# Side-chain changes in a nanobody against a GNAT acetyltransferase

A protein surface that mixes leucines with charged and amide side chains poses a chemical problem: a binder must cover the nonpolar groups without depriving the polar ones of partners. Here such a surface, formed mainly by helices and loops, belongs to a GNAT family acetyltransferase from Priestia, and the binder is a 119-residue nanobody. All structures and binding effects described here are computed, not measured.

Target sequence: MNIQTFNAVYSIMEAAFPPSERRTREGQLKLLNHEQYSIKTKENENGDIVAFLASWQFPSFSFIEHIAVSSSCRGQGLGKLLIHDHLQSTNKPTILEVEPCCDDTTERRIRFYENLGFHKNDFPYMQPPLQKGEDFIPLDIMSTPSLLNDSEFSTIKEQLFREVYKLQ

Starting nanobody: QVQLQESGGGLVQAGGSLRLSCAASGSLTSDAILGWYRQAPGKLRELVAAILSGGLRFYADSVKGRFTISRDNAKNTVYLQMNSLKAEDTAVYYCNALDLVGGKLPVYWGQGTQVTVSS

Structure prediction before any mutation:
Amino acid sequence: MNIQTFNAVYSIMEAAFPPSERRTREGQLKLLNHEQYSIKTKENENGDIVAFLASWQFPSFSFIEHIAVSSSCRGQGLGKLLIHDHLQSTNKPTILEVEPCCDDTTERRIRFYENLGFHKNDFPYMQPPLQKGEDFIPLDIMSTPSLLNDSEFSTIKEQLFREVYKLQ
Amino acid sequence: QVQLQESGGGLVQAGGSLRLSCAASGSLTSDAILGWYRQAPGKLRELVAAILSGGLRFYADSVKGRFTISRDNAKNTVYLQMNSLKAEDTAVYYCNALDLVGGKLPVYWGQGTQVTVSS
């Protein structure tokens, strides 16, 4: 990924996610050298980056860490296309984190992923912070093509904490 | 029920052109995302091109400038014009529809059409 493409992606990331849910620009740029991490982008007809999906590929699962659509292109199904394309590009289960349902916005987001084949798991889960000084956040784990069992969830959580969130 | 039928595949020399067609039978909403995926032997399916109901188009980097997706809503048909074909374009090409109807997300696939590019 060249620096111009990275800058466009990071700009969308900054607009979409609070500091607690993203890395610093330097931390994010360093991650591009990680073998298991990748970012897919979508461009409009003018060549502008209008959406991205950032993911991790682990031996037993893939993890969607960030997905965002530029405000100029929302409401056209572009997020759905990104996720569908990602699911076709792997034969492993796919995992994501979502805010627990507490209002219309969070409910719509959960339904969006359910419509794409994800299932909301009932395991208690706390997302570690990506930047020092931030708190752990209660989130739900969603998985496709099926719900996780206890062993699968425990293994996935340990890998996310170790590799993505850098905890011991 | 929606069925997708591809046509237009075949054998072509490198540098040549093909036009794939995919006709949909049944009811797709006007908001459906139409696309083409391809799969080479031993590989996973990859997105080649997609077109949204509003006309916004997306292409894989490997085909940009060579392939063009278009749709004819009156005929319920999506096309893939493939120019300047290369050996690495050899694959089975699948038509895909992602309907945006509420409730479940219907996903439809065609049976695929073989494209073979000879050097």
């Amino acid at each position: 990924m060249n620096i111009q493409t990275f800058n466009a992606v990071y700009s969308i990331m900054e607009a979409a996610f609070p500091p607690s849910e993203r890395r610093t620009r330097e931390g994010q740029l360093k991650l591009l050298n990680h073998e298991q991490y990748s970012i897919k982008t979508k461009e409009n007809e003018n060549g502008d980056i209008v959406a991205f999906l950032a993911s991790w590929q682990f031996p037993s699962f893939s993890f969607i860490e960030h997905i965002a659509v530029s405000s100029s292109c929302r409401g056209q199904g572009l997020g759905k296309l990104l996720i569908h394309d990602h699911l076709q590009s792997t034969n492993k289960p796919t995992i994501l984190e979502v805010e627990p349902c507490c209002d219309d916005t969070t409910e719509r987001r959960i339904r969006f992923y359910e419509n794409l084949g994800f299932h909301k798991n009932d395991f208690p889960y706390m997302q570690p912070p990506l930047q020092k000084g931030e708190d752990f956040i209660p989130l739900d784990i969603m998985s496709t093509p099926s719900l996780l069992n206890d062993s699968e969830f425990s293994t996935i959580k340990e890998q996310l904490f170790r590799e993505v969130y850098k905890l011991q | 029920q929606v069925q997708l039928q591809e046509s237009g595949g075949g054998l072509v020399q490198a540098g040549g052109s093909l036009r794939l067609s995919c006709a949909a039978s049944g009811s797709l909403t006007s908001d459906a995302i139409l696309g083409w995926y391809r799969q080479a032997p031993g590989k996973l399916r990859e997105l080649v091109a997609a077109i949204l109901s509003g006309g916004l188009r997306f292409y894989a980097d490997s085909v940009k400038g060579r392939f063009t997706i278009s749709r004819d809503n009156a005929k319920n048909t999506v096309y893939l014009q493939m120019n300047s074909l290369k050996a690495e374009d050899t694959a089975v090409y699948y038509c895909n529809a992602l309907d945006l109807v509420g409730g479940k997300l219907p996903v439809y696939w065609g049976q695929g059409t073989q494209v073979t590019v000879s050097s």

In the starting model, the binder's CDR2 loop meets target Q76, L78 and the neighboring strands. CDR3 lies against target K80, L81, H84 and N115, while framework residues extend the interface to target Q88, S89 and T90.

## Trial 1: L98Y/L100Y

Following L98Y/L100Y, the complex is predicted to be far less stable than with the starting design. Binder L98 rests on target L81 and H84, but Y98 keeps only H84. Binder Y100 gives up packing on target K80 and only grazes N115. The rings may fit this helix poorly, and both changes are dropped.

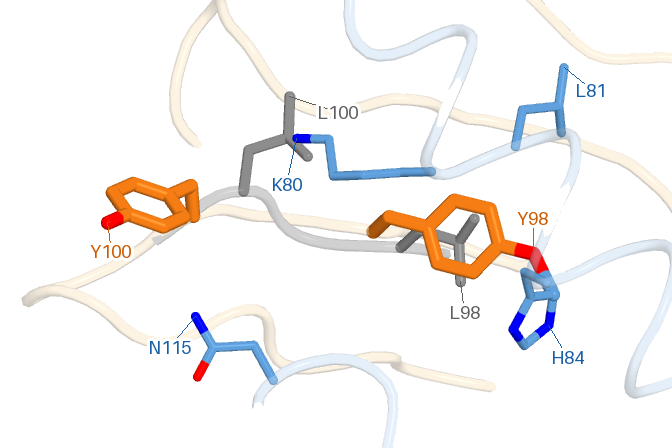
L98Y/L100Y near target K80, L81, H84 and N115, with old side chains gray, new ones orange and target residues blue. These views use one predicted model apiece and draw its polar contacts as dashes; the text goes by what most predictions agree on, which may be fewer bonds.

## Trial 2: F58V/V107I

The takeaway for F58V/V107I is that predicted binding improves. Binder F58 covers target K42, E43, V50 and L78, whereas valine only brushes the surface. Binder position 107 stays against target H84, and binder L56 gains a backbone hydrogen bond to target Q76. Removing the ring may let CDR2 settle, although neither change is tested alone. Both carry forward.

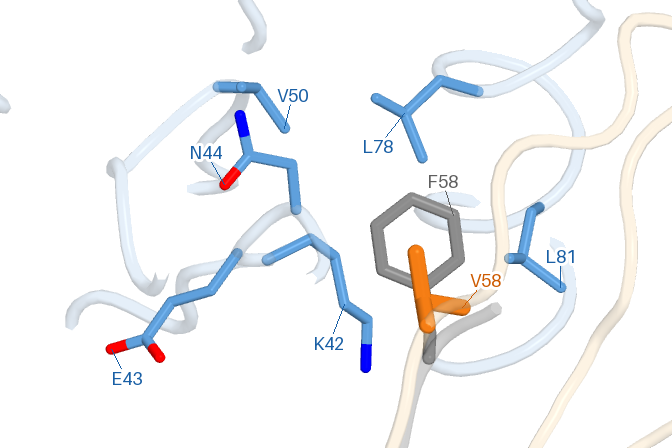
F58V near target K42, E43, V50 and L78.

## Trial 3: I33L/G54S

For I33L/G54S, the computed binding outcome against the best design so far is a loss. Binder L33 keeps target G77 and K80 but loses L81. Binder S54 adds a hydrogen bond to target Q76 while binder L56 loses its own, so one bond may merely replace another. Neither change is kept.

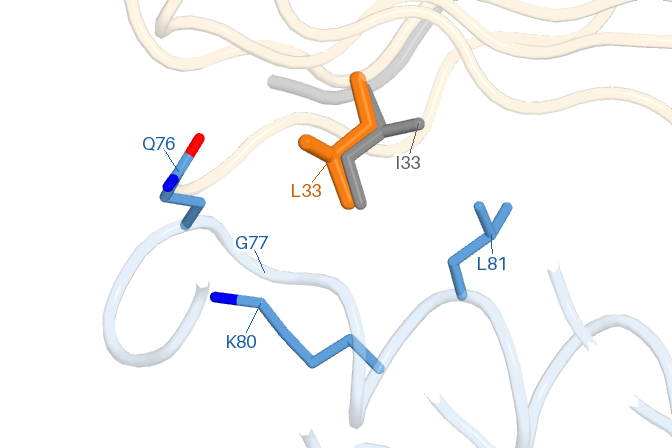
I33L near target G77, K80 and L81.

## Trial 4: L100E/K104T

Carrying L100E/K104T, the binder is expected to attach more firmly. Binder L100, by now scarcely touching target K80, becomes a glutamate that forms a salt bridge with it. Binder position 104 has no stable contact before or after, so charge pairing is the likelier explanation, though it is not isolated here. Both changes are kept.

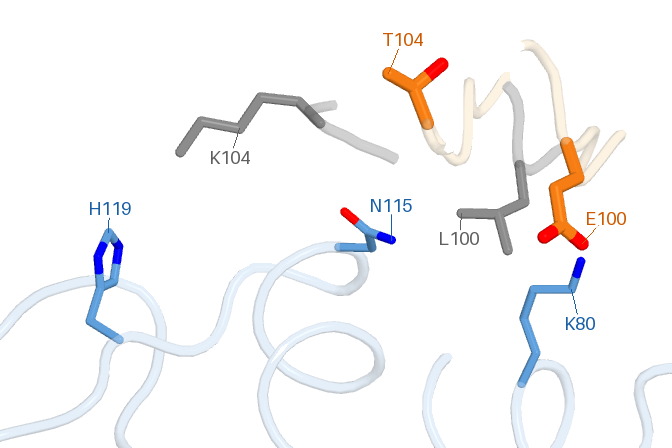
L100E/K104T near target K80, N115 and H119.

## Trial 5: P106F

Compared with the best design so far, P106F produces tighter predicted binding and is kept. Neither residue makes lasting contact with the target. Elsewhere, binder S53 gains packing on target Q76, while binder I33 and L98 lose target L81. These contacts do not explain the gain; replacing a rigid proline may alter the shape of CDR3.

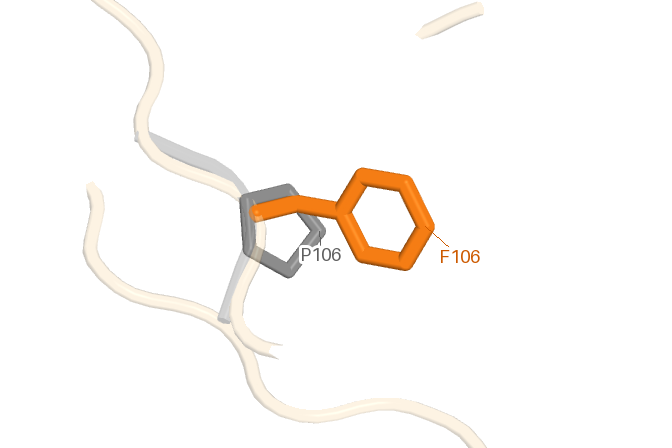
P106F, with no target residue close enough to draw.

## Trial 6: L52T/G55L

Placed in the best design so far, L52T/G55L shifts predicted binding unfavorably. Binder L52 spans target Q76, G77, L78 and L81. Threonine reaches only Q76, adding a hydrogen bond there as binder S53 loses its bonds to that residue. Binder L55 finds no steady partner, and the pair is discarded.

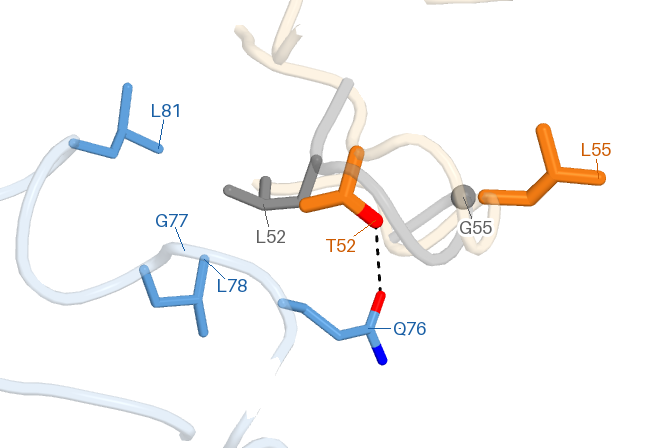
L52T/G55L near target Q76, G77, L78 and L81.

## Trial 7: V58Y

Following V58Y, the modelled complex is less stable, so valine stays. Tyrosine preserves packing on target K42 and adds a hydrogen bond to it, but backbone bonds from binder L47 to target D85 and from binder G54 to target Q76 disappear. A ring here may displace its neighbors, consistent with trial 2.

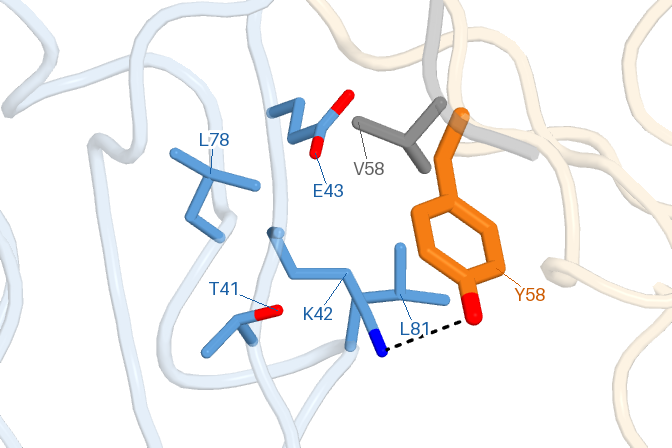
V58Y near target K42, E43, L78 and L81.

## Trial 8: E100W

The takeaway for E100W is that computed binding deteriorates. Tryptophan lies against target K80 and N115 but cannot form the salt bridge. This single change suggests that pairing with the lysine's charge is worth more than covering it, and glutamate remains.

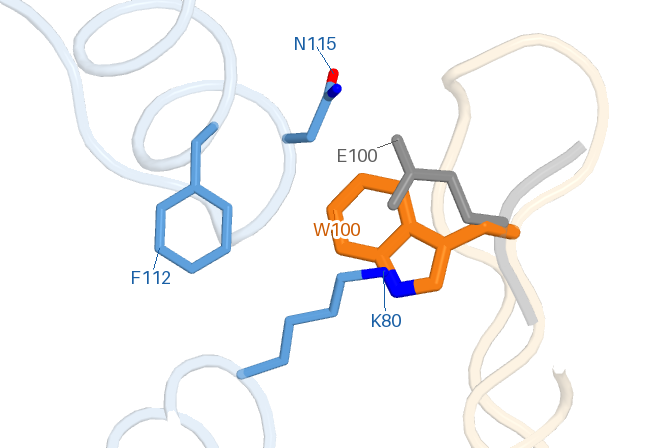
E100W near target K80, F112 and N115.

## Trial 9: L56I/G103S

For L56I/G103S, the predicted binding outcome is a loss. Binder L56 touches target N44 and L78 and bonds through its backbone to Q76; isoleucine instead leans on target C73 and Q76. Binder S103 preserves glycine's backbone bond to target N115. The visible disturbance is mainly in CDR2, but either change could contribute, and neither is kept.

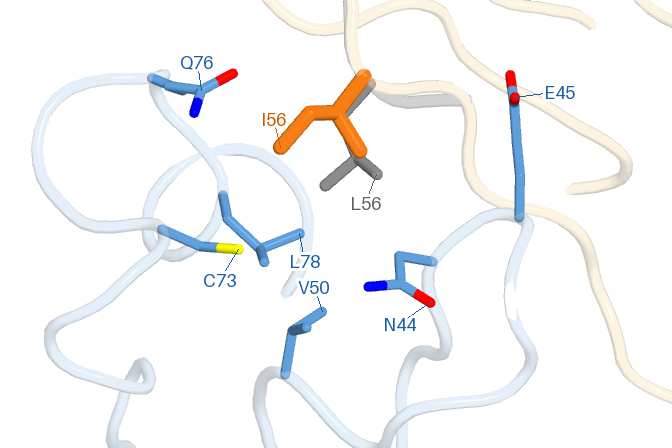
L56I near target N44, C73, Q76 and L78.

## Trial 10: V58Y/E100F

Carrying V58Y/E100F, the binder is expected to attach far less firmly. Binder Y58 again hydrogen-bonds to target K42, while binder F100 trades the salt bridge for packing on target K80 and N115. Binder L98 and L105 also lose that lysine. The two penalties probably accumulate, and the pair is dropped.

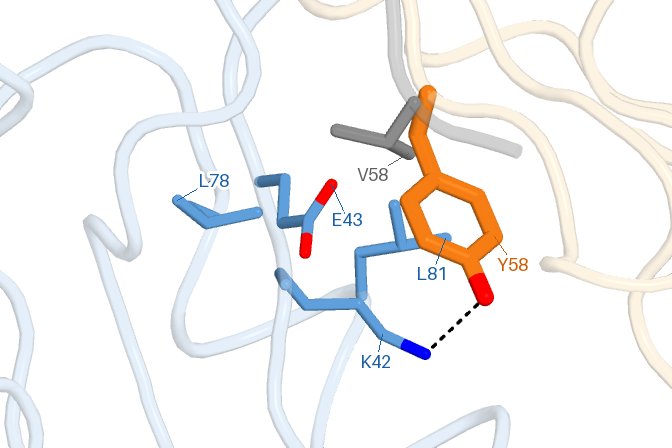
V58Y near target K42, E43, L78 and L81.

## Trial 11: L52T/T104L

L52T/T104L produces looser predicted binding than the best design so far and is not kept. Binder position 104 only skims target N115 with either side chain. Binder T52 again loses target G77, L78 and L81, and binder S53 releases target Q76. The repeated pattern points toward threonine as the cause.

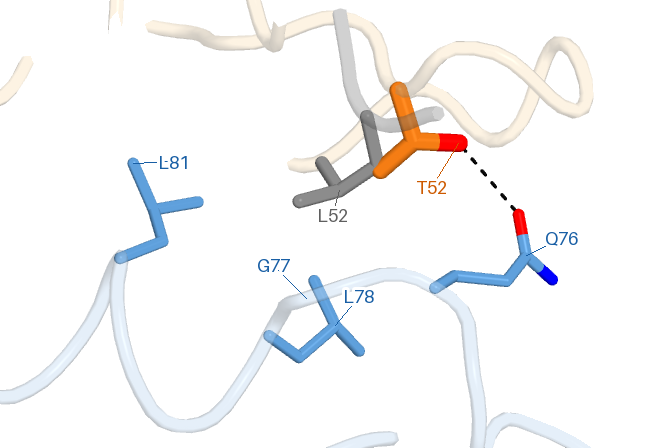
L52T near target Q76, G77, L78 and L81.

## Trial 12: L98H

L98H shifts modelled binding unfavorably, so leucine stays. Histidine hydrogen-bonds to target H84 but gives up leucine's packing on target K80, and binder L56 and V58 lose packing as well. The new polar bond apparently cannot repay the lost nonpolar contact.

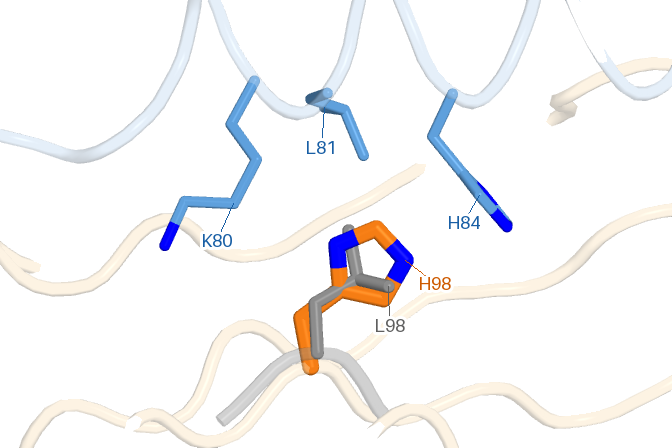
L98H near target K80, L81 and H84.

## Trial 13: L52Y/L98A

Following L52Y/L98A, the complex is predicted to be far less stable, and the pair is discarded. The original leucines cover target Q76 to L78, K80, L81 and H84. The variant cannot be placed reliably on the target, so its contacts are unknown. Crowding at binder position 52 and a cavity at 98 are only conjectures.

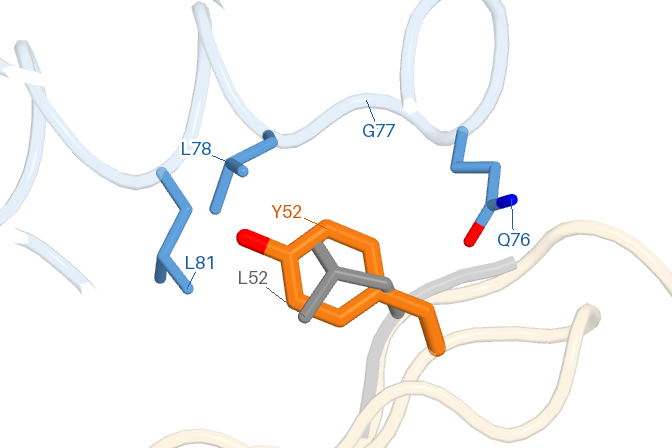
L52Y with target Q76, G77, L78 and L81.

## Trial 14: L52T/L56F

The takeaway for L52T/L56F is that predicted binding weakens. Binder F56 spreads beyond target N44 and L78 to V50, C73 and Q76, but lacks leucine's backbone bond. With T52, binder S53 once more loses its bonds to target Q76. Broader packing does not appear to compensate, and both leucines remain.

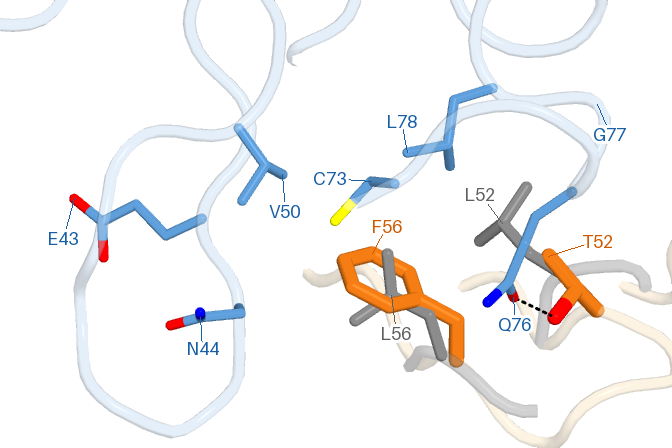
L52T/L56F near target N44, V50, C73, Q76 and L78.

## Trial 15: S53Q

For S53Q, the computed binding outcome is about even, and serine stays. Glutamine retains the backbone-to-backbone bond with target Q76 and bonds to the backbone of target G77, while binder G54 and L56 lose their bonds to target Q76. Gains and losses may roughly cancel.

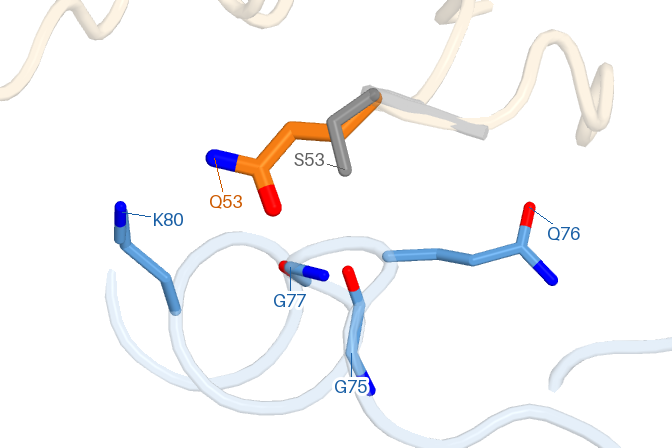
S53Q near target G75, Q76 and G77.

## Trial 16: V58G/L105I

Carrying V58G/L105I, the binder is expected to attach much less firmly. Binder I105 keeps leucine's contacts with target K80, N115 and L116. Glycine, however, loses target K42, and binder G54 and L56 lose their bonds to target Q76. A more flexible CDR2 is a plausible but unisolated cause. Neither change is kept.

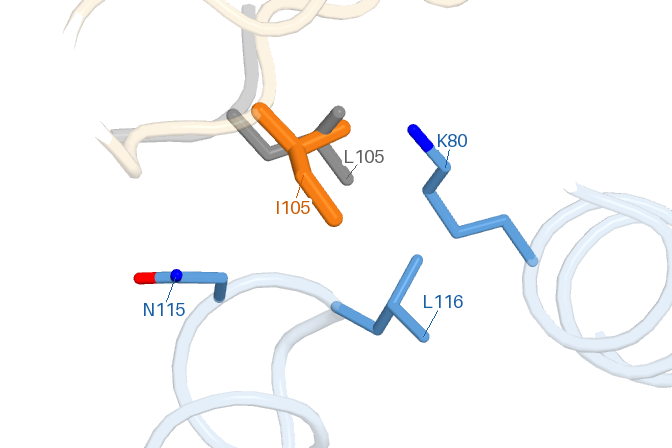
L105I near target K80, N115 and L116.

## Trial 17: L52I

L52I produces roughly equivalent predicted binding, and leucine stays. Isoleucine holds target Q76 and L78 but loses G77 and L81, and binder G54 and L56 lose their backbone bonds to target Q76. Unlike threonine, it is wholly nonpolar and leaves the bonds of binder S53 intact, which may explain the tolerance.

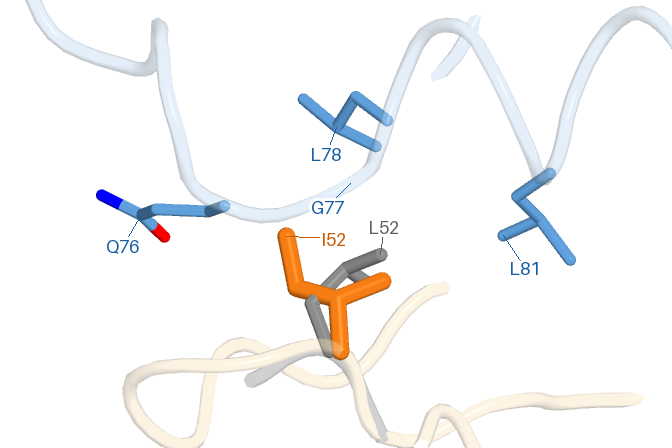
L52I near target Q76, G77, L78 and L81.

## F58V/L100E/K104T/P106F/V107I

The overall best design combines the changes from trials 2, 4 and 5. It is predicted to bind far better than the start, with a confidently modelled interface.

Final nanobody: QVQLQESGGGLVQAGGSLRLSCAASGSLTSDAILGWYRQAPGKLRELVAAILSGGLRVYADSVKGRFTISRDNAKNTVYLQMNSLKAEDTAVYYCNALDEVGGTLFIYWGQGTQVTVSS

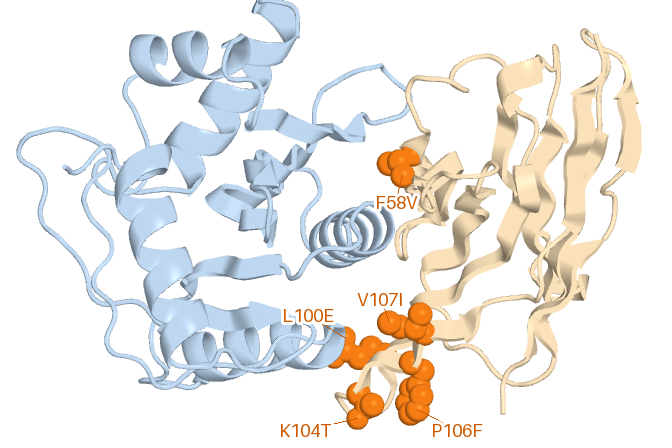
The final complex, with the target pale blue, the binder pale orange and the changed side chains as orange spheres.

## What this target wants from a binder

In CDR2, the predictions favor leucine or isoleucine at binder position 52, against target Q76 and L78, and a backbone at 53 that pairs with target Q76. They also favor retaining binder L56 and placing a compact valine at 58, beside target K42.

In CDR3, they favor binder E100 opposite target K80, with aliphatic side chains at binder 98, 105 and 107 covering target K80, H84 and L116. Binder F106 helps without steady contact. Framework residues Y37, L44, L47, K64 and W109 complete the interface but are untested.

The predictions disfavor aromatic rings at binder 58 and 100 and histidine at 98. On the weaker evidence of paired changes, they also disfavor threonine at 52 and glycine at 58. In these models, a new hydrogen bond is a poor trade when it costs established packing.